Student: What is the starting design, and how does it sit on its target?

The target, a bacterial GIY-YIG domain-containing protein: MFFVYILQSVRRKRFYIGVSANVGKRLQEHNAGYTKSTKPYRPWRLIYSEAHPSKTKASKREWHLKHPAGYLEKRSIIEQYAQ

The starting nanobody, numbered sequentially along its chain: QVQLQESGGGLVMTGGSLRLSCAVSGRTSRLQELAWFRQAPGKEREFVSGMVVSDGSTYSADSVKDRFTISRDKTKNTVYLQMNSLKPEDTAVYYCAADYAEDEDDDYGITFNLYWGQGTQVTVSS

The two are predicted to dock like this:
Amino acid sequence: MFFVYILQSVRRKRFYIGVSANVGKRLQEHNAGYTKSTKPYRPWRLIYSEAHPSKTKASKREWHLKHPAGYLEKRSIIEQYAQ
Amino acid sequence: QVQLQESGGGLVMTGGSLRLSCAVSGRTSRLQELAWFRQAPGKEREFVSGMVVSDGSTYSADSVKDRFTISRDKTKNTVYLQMNSLKPEDTAVYYCAADYAEDEDDDYGITFNLYWGQGTQVTVSS
């Protein structure tokens, strides 16, 4: 199983979308500062995840949510799950 | 910041063609993607077509992908939507939108706001 996940920055009005087979471990890596793009906005909290049967399907979904084609759906997910 | 201004909307007959323009001004160096959306009366705004600025690749919603083409004139910072074989269901306000990197290390995964133009009305009569 691969997961498309969304993180919310605790201190900034920022969100991050990624794919991982192990979201808990990936979140720990983000908060440890090992990812350049998420490092300035630490700490991060997981607010949403969805499972996909393959990396290919998860990556296609991630691409969709990161681009204008998925913008409205991304906004809807964020509005429902943001803390 | 970036500013977007659409033009070229109007009234057109079913089967006709129309080209929309979107002038992009302001800080354009961090522009990541340009897109067209539309909103018909009483409906949610929906994606129409997009272009990735870095490599020029384009993609469109299935409902328009054989009829509408997004293109860009790099020298004028203008994006176009060529609309062919227009149908009454294409009637909507059309919006230009920009995905714009706020920071140098922003990578599509961080920003959730598009910058929007004011919209231009397209009306397709039967």
């Amino acid at each position: 199983m691969f997961f498309v996940y969304i993180l919310q920055s605790v201190r900034r009005k920022r969100f991050y979308i990624g794919v991982s087979a192990n979201v808990g471990k990936r979140l720990q890596e983000h908060n440890a500062g090992y990812t350049k793009s998420t490092k300035p906005y630490r700490p991060w909290r997981l607010i949403y995840s969805e499972a996909h049967p393959s990396k290919t399907k998860a990556s296609k979904r991630e691409w969709h949510l990161k681009h204008p084609a998925g913008y409205l759906e991304k906004r809807s997910i964020i509005e429902q799950y943001a803390q | 910041q970036v500013q977007l201004q659409e033009s070229g909307g109007g009234l057109v007959m079913t089967g006709g063609s129309l080209r929309l323009s979107c002038a992009v001004s302001g800080r354009t160096s961090r522009l990541q993607e340009l897109a067209w959306f539309r909103q018909a009366p009483g409906k949610e705004r929906e994606f129409v077509s997009g272009m990735v600025v870095s490599d020029g690749s384009t993609y469109s919603a299935d409902s328009v992908k054989d009829r509408f083409t997004i293109s860009r004139d790099k020298t004028k910072n203008t994006v176009y939507l060529q609309m062919n074989s227009l149908k009454p269901e294409d009637t909507a306000v059309y919006y230009c939108a920009a995905d714009y990197a706020e920071d140098e290390d922003d990578d599509y995964g961080i920003t959730f706001n598009l910058y929007w133009g004011q919209g231009t009305q397209v009306t397709v009569s039967s």

Tutor: The binder's Glu33, Ala35, Phe37 and Phe47 gather around the target's Pro68, with Glu33 hydrogen-bonding to His67. Binder Tyr59 rests on Trp63 and Ala69, and Leu114 and Trp116 on Tyr71. The long CDR3 loop reaches a target strand, where Gly109 pairs backbones with Ile17. All structures and outcomes here come from a model, so they are plausible predictions that remain unmeasured.

Student: What happens with asparagine in place of the binder's Asp107, in CDR3?

Tutor: Predicted binding is essentially unchanged. The aspartate hydrogen-bonds to the target's Ser37, whereas asparagine finds no lasting partner, suggesting that this bond contributes little. The starting design remains the incumbent, the best so far, on which each new design is built.

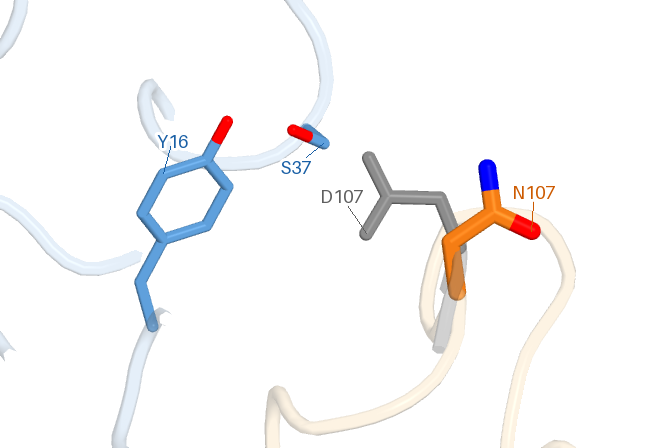
Asparagine in place of Asp107 near target Tyr16 and Ser37, with the old side chain gray, the new one orange and target residues blue. These views use one predicted model apiece and draw its polar contacts as dashes; the text counts only contacts that most of the models share.

Student: And leucine in place of Tyr59 in CDR2, with valine in place of Gly109?

Tutor: Predicted binding is reduced. Leucine keeps the target's Trp63 but loses Ala69. Valine touches target Arg14, Ser37 and Tyr41, but the backbone bond to Ile17 disappears, while binder Ile110 forms one with Phe15. A branched side chain may disturb the strand pairing, though either mutation could be responsible.

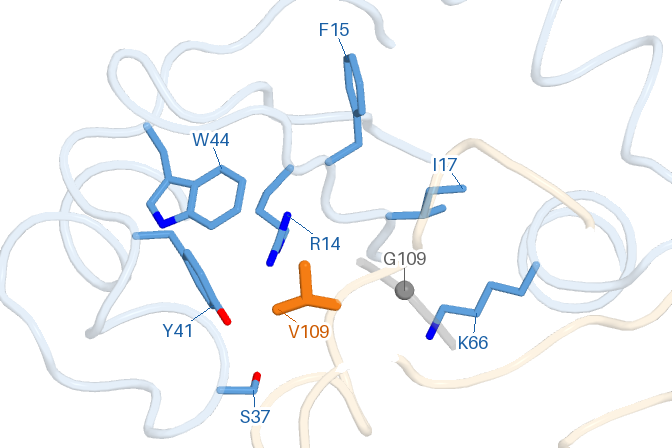
Valine in place of Gly109, with target Arg14, Ile17, Ser37 and Tyr41.

Student: What about lysine in place of Tyr108 and tyrosine in place of Leu114, both in CDR3?

Tutor: This is a poorer predicted binder. Tyr108 lies against the target's Lys66 and His67, which lysine only grazes, perhaps because like charges repel. Tyr114 adds target Pro68 to its Tyr71 contact, and binder Glu44 gains a salt bridge to Arg75, without rescuing the design.

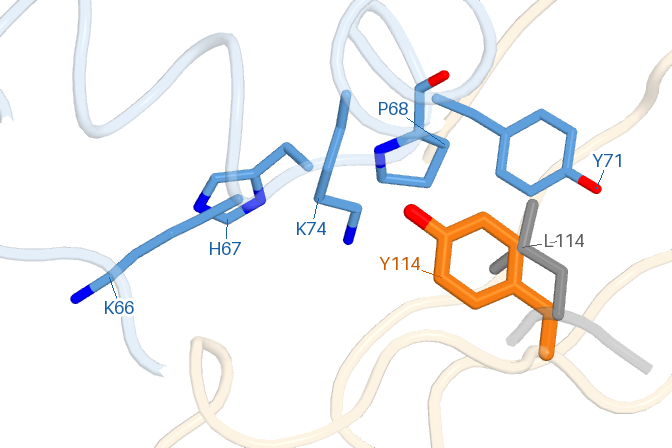
Tyrosine in place of Leu114, beside target Pro68 and Tyr71.

Student: Suppose we have serine in place of Gly109 and valine in place of Leu114?

Tutor: Predicted binding is reduced. Serine touches the target's Ile17 and Lys66 but gives up the backbone bond, as valine did there. Val114 still meets target Tyr71. Glycine's flexibility may suit the pairing, but the mutations are not separated.

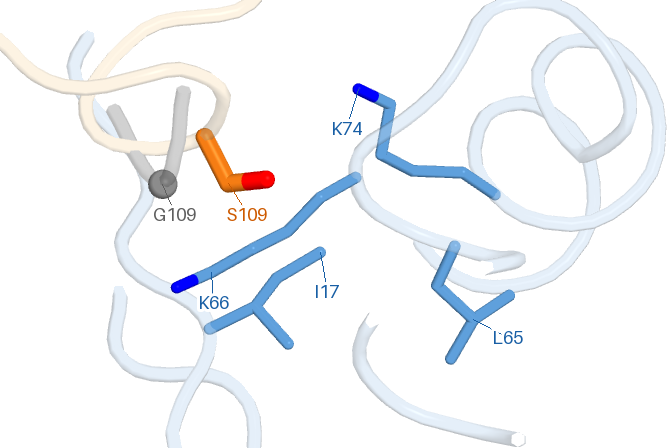
Serine in place of Gly109, near target Ile17 and Lys66.

Student: How about aspartate in place of Glu33 in CDR1, with leucine in place of Ile110?

Tutor: Predicted binding is improved, and both mutations carry forward. The shorter acid keeps its hydrogen bond to the target's His67 and its contact with Pro68. Residue 110 moves from target Arg14, Ser37 and Tyr41 to Phe15 and Tyr16, aromatic neighbours that plausibly suit leucine. Neither mutation can take sole credit.

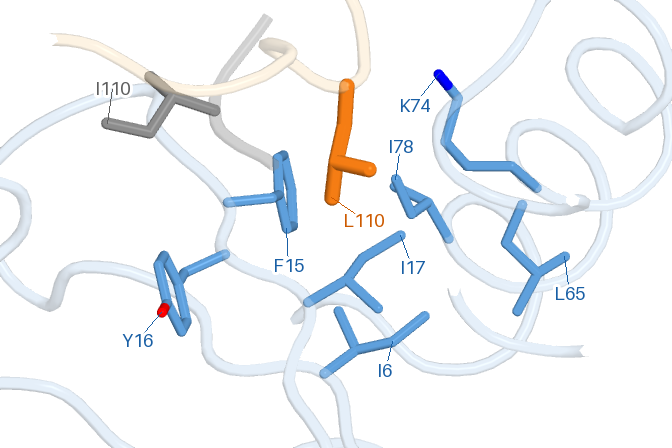
Leucine in place of Ile110 near target Phe15 and Tyr16, with the old binder laid onto the new pose.

Student: What of serine in place of Glu102 in CDR3, with isoleucine back in place of Leu110?

Tutor: Predicted binding is about the same, so the incumbent stays. Serine loses a marginal contact with the target's Arg14, and isoleucine leaves Phe15 and Tyr16, merely brushing Lys13. The pose shifts, bringing binder Gln32 to Lys66 and His67 as Tyr108 leaves them. That exchange may compensate, and it cautions against calling leucine essential.

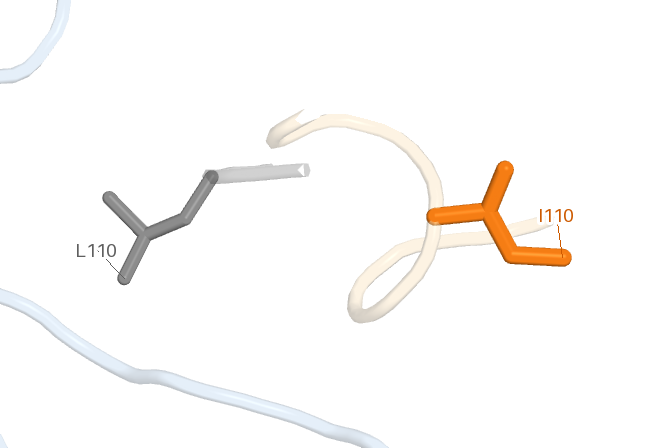
Isoleucine in place of Leu110, with the old binder laid onto the new pose and no target residue near enough to draw.

Student: And glycine in place of Asp33, phenylalanine in place of Tyr59 and lysine in place of Gly109?

Tutor: Predicted binding is greatly reduced. No reliable pose emerges, so there are no new contacts to read. Glycine removes the side chain that bonds to the target's His67, phenylalanine removes a hydroxyl, and lysine adds bulk and charge near target Lys74. Any of these could matter.

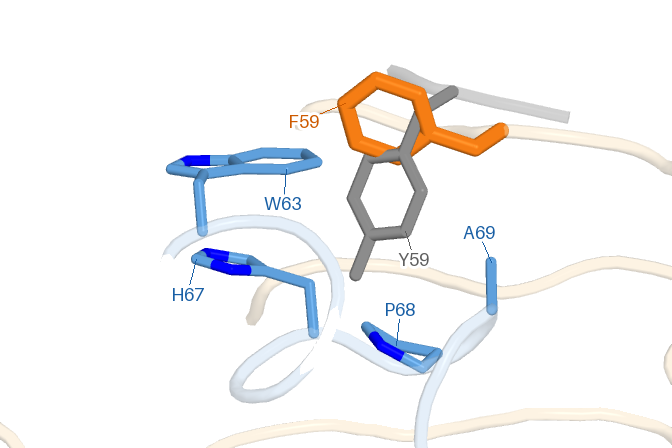
Phenylalanine in place of Tyr59, with target Trp63 and Ala69.

Student: What does phenylalanine in place of Tyr59 do alongside valine in place of Leu114?

Tutor: It makes a far poorer predicted binder. Phenylalanine keeps the target's Trp63 but trades Ala69 for Pro68. Valine retains Tyr71 and loses Pro68, while binder Trp116 slips from Tyr71 to Leu72. These modest rearrangements do not readily explain so large a drop.

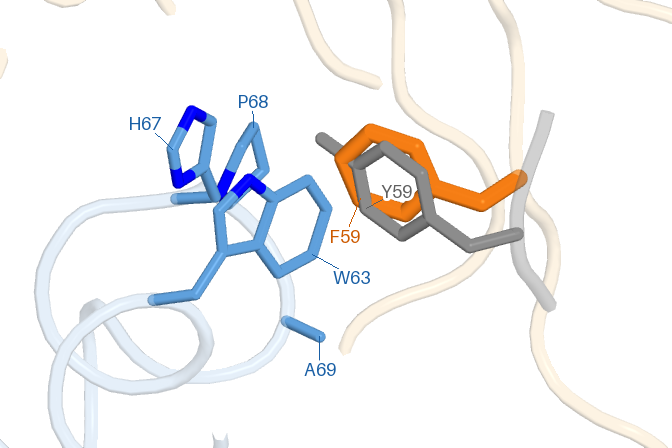
Phenylalanine in place of Tyr59, among target Trp63, Pro68 and Ala69.

Student: Then histidine in place of Asp107, with glutamate in place of Leu114?

Tutor: Predicted binding is sharply reduced. Histidine leaves the target's Tyr16 and hardly reaches Lys66. Glutamate keeps Tyr71 and forms a salt bridge with Lys74, but loses Pro68. The binder's Tyr59, Tyr108 and Leu110 also shed contacts. The salt bridge may not repay that lost packing.

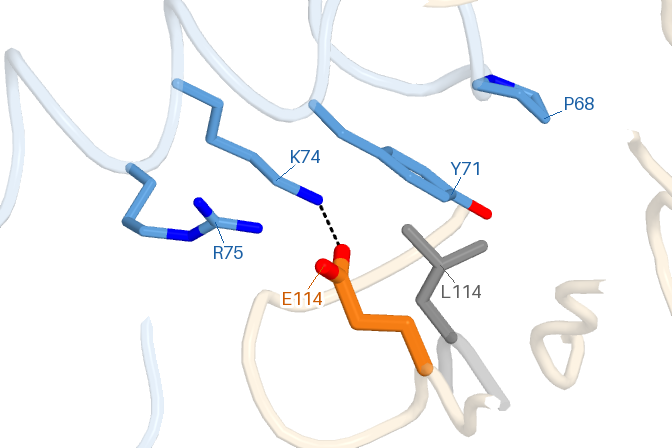
Glutamate in place of Leu114, with target Pro68, Tyr71 and Lys74.

Student: What about methionine in place of Asp99, early in CDR3?

Tutor: This is a better predicted binder and becomes the incumbent. Aspartate only skims the target's Lys66 and Pro68, whereas methionine settles against His67 and Pro68. A flexible nonpolar chain probably suits those rings better than a charge does. The pose also shifts: binder Gln32 hydrogen-bonds to His67 and the Lys66 backbone, Tyr108 leaves both, and Leu110 leaves Tyr16.

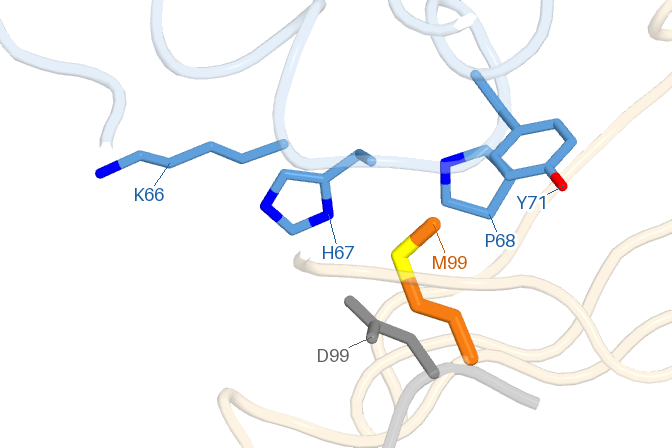
Methionine in place of Asp99, beside target His67 and Pro68.

Student: And asparagine in place of Asp33, phenylalanine in place of Met99 and histidine in place of Tyr108?

Tutor: Predicted binding is reduced by a wide margin. In a shifted pose, binder residues 32, 33 and 99 all lose the target's His67. Asn33 keeps Pro68, Phe99 lies against Pro68 and Tyr71, and His108 reaches Lys66. Abandoning His67 is a plausible cause, though no single mutation is isolated.

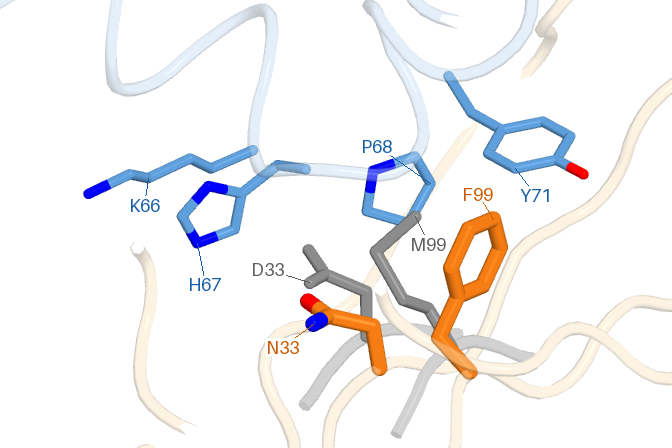
Phenylalanine in place of Met99 and asparagine in place of Asp33, near target His67, Pro68 and Tyr71.

Student: How about methionine in place of Leu34, proline in place of Glu104 and aspartate in place of Asn113?

Tutor: Predicted binding is little changed. Neither residue at CDR1 position 34 engages the target. In CDR3, Asp113 gains a hydrogen bond to target Tyr71, while backbone bonds from position 104 to Arg14 and from Gly109 to Lys13 vanish. Gain and losses may cancel, and nothing is kept.

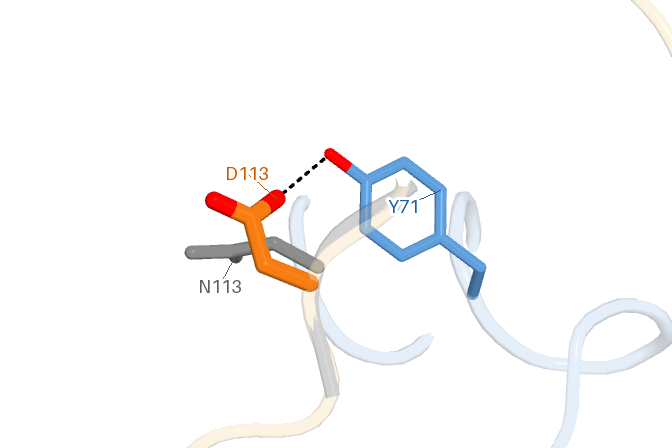
Aspartate in place of Asn113, with target Tyr71.

Student: What does isoleucine in place of Val52, in CDR2, do?

Tutor: It leaves predicted binding effectively unchanged. Both side chains sit just at the fringe of the target's Trp63 and His67, and valine stays.

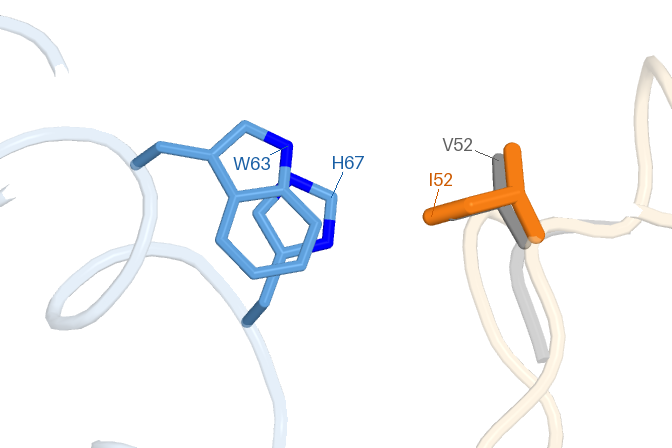
Isoleucine in place of Val52, near target Trp63 and His67.

Student: And leucine in place of Gln32, valine in place of Thr111 and histidine in place of Phe112?

Tutor: Predicted binding is improved, and all three enter the incumbent. The pose shifts, and Val111 pairs backbones with the target's Phe15 while nestling among Phe15, Ile17, Lys74 and Ile78. Threonine made hydrogen bonds there, but the largely nonpolar patch may prefer valine. Leu32 gives up target Lys66 and His67, and His112 loses phenylalanine's hold on Lys66 and its backbone bond to Lys74. Binder Asp105 gains a salt bridge to Lys36, and Asp107 bonds to Ser37. Valine is an appealing explanation, but an unproven one.

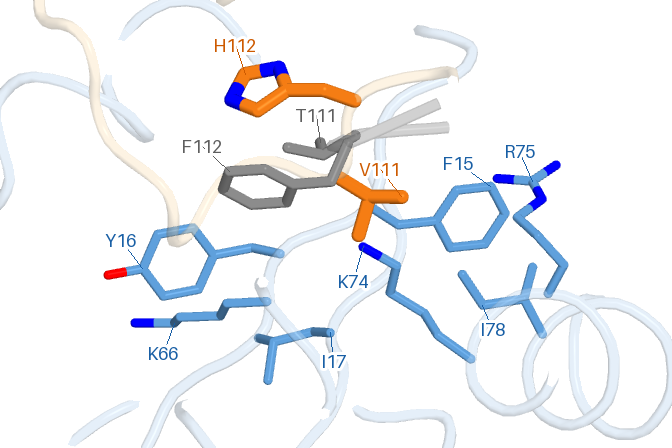
Valine in place of Thr111 and histidine in place of Phe112, with target Phe15, Ile17, Lys74 and Ile78.

Student: What about isoleucine in place of Val52 in this new setting?

Tutor: Predicted binding is again about the same. Isoleucine now does reach the target's Trp63 and His67, yet the added contact brings no evident benefit, so valine remains.

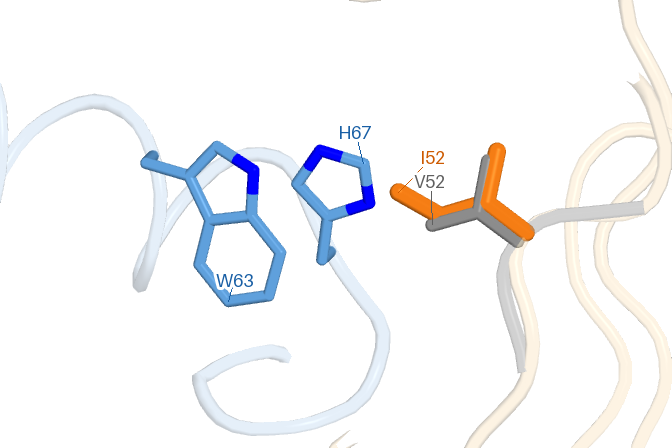
Isoleucine in place of Val52, with target Trp63 and His67.

Student: And arginine in place of Tyr108?

Tutor: Predicted binding holds steady, as does the incumbent. Arginine lies along the target's Lys66 and His67 as tyrosine does, so positive charge alone probably does not explain the earlier lysine result. Binder Asp33 loses its bond to His67 and Asp105 its salt bridge, suggesting that neither is indispensable.

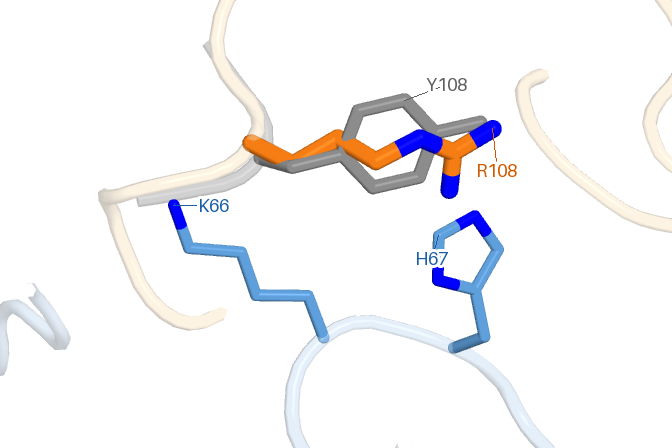
Arginine in place of Tyr108, beside target Lys66 and His67.

Student: What if arginine in place of Tyr108 comes with phenylalanine in place of Leu110?

Tutor: Predicted binding is still roughly unchanged. Arginine hydrogen-bonds to the target's His67 but leaves Lys66. Phenylalanine keeps leucine's target partners, Tyr16, Ser37, Tyr41 and Trp44, and adds Arg14 and Thr38. The same Asp33 and Asp105 bonds are lost. There seems to be room for a ring, but neither mutation is kept.

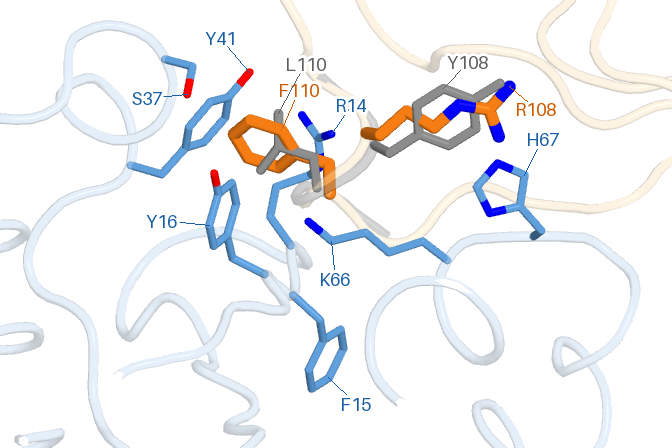
Phenylalanine in place of Leu110 and arginine in place of Tyr108, with target Tyr16, Tyr41 and His67.

Student: How about serine in place of Leu114?

Tutor: This is a poorer predicted binder. Leucine covers the target's Tyr71 and bonds to it through the backbone, while serine scarcely reaches it. Binder Met99 also loses Pro68, and Phe37 moves from Leu72 to Tyr71. Since this mutation stands alone, it suggests that a small polar side chain cannot replace leucine against the ring.

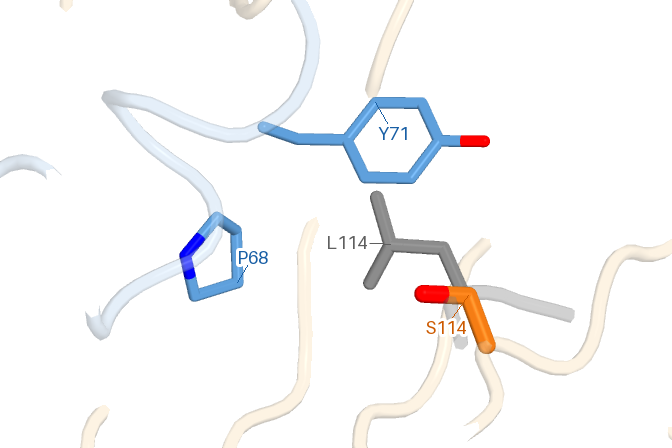
Serine in place of Leu114, near target Pro68 and Tyr71.

Student: Which design is best overall?

Tutor: The incumbent carrying Leu32, Asp33, Met99, Leu110, Val111 and His112 is a far better predicted binder than the start, with a confidently modelled interface.

Its sequence is: QVQLQESGGGLVMTGGSLRLSCAVSGRTSRLLDLAWFRQAPGKEREFVSGMVVSDGSTYSADSVKDRFTISRDKTKNTVYLQMNSLKPEDTAVYYCAAMYAEDEDDDYGLVHNLYWGQGTQVTVSS

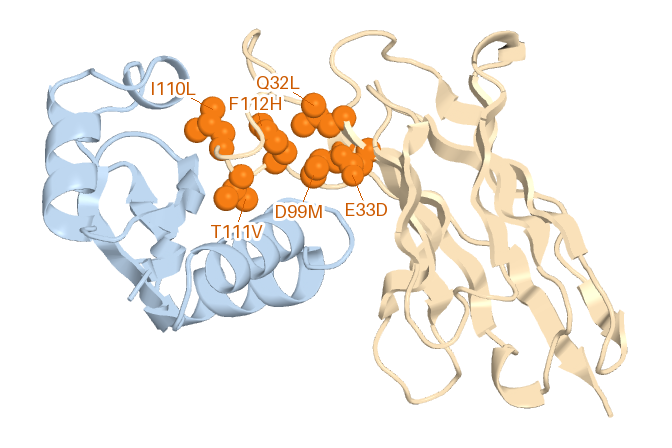
The whole final complex, with the target pale blue, the binder pale orange and side chains that differ from the start as orange spheres.

Student: So what does this target want from a binder?

Tutor: The predictions favor nonpolar cover for the target's Pro68, Tyr71 and Leu72, supplied by binder Phe37, Phe47, Met99, Leu114 and Trp116. Methionine at 99 and leucine at 114 have the most direct support. They also favor a CDR3 that pairs backbones with target Phe15 and Ile17, with glycine at 109, a hydrophobic residue at 110 beside Tyr16 and Tyr41, and valine at 111 against Phe15 and Ile78.

With less certainty, they favor an acid at binder position 33 near target His67 and tyrosine at 59 against Trp63 and Ala69. Position 108 accepts tyrosine or arginine, and 52 accepts valine or isoleucine. The predictions argue against serine at 114 and, from combined mutations only, against other replacements there, side chains at 109 and replacing Tyr59. Extra contacts or salt bridges are not enough by themselves to improve predicted binding.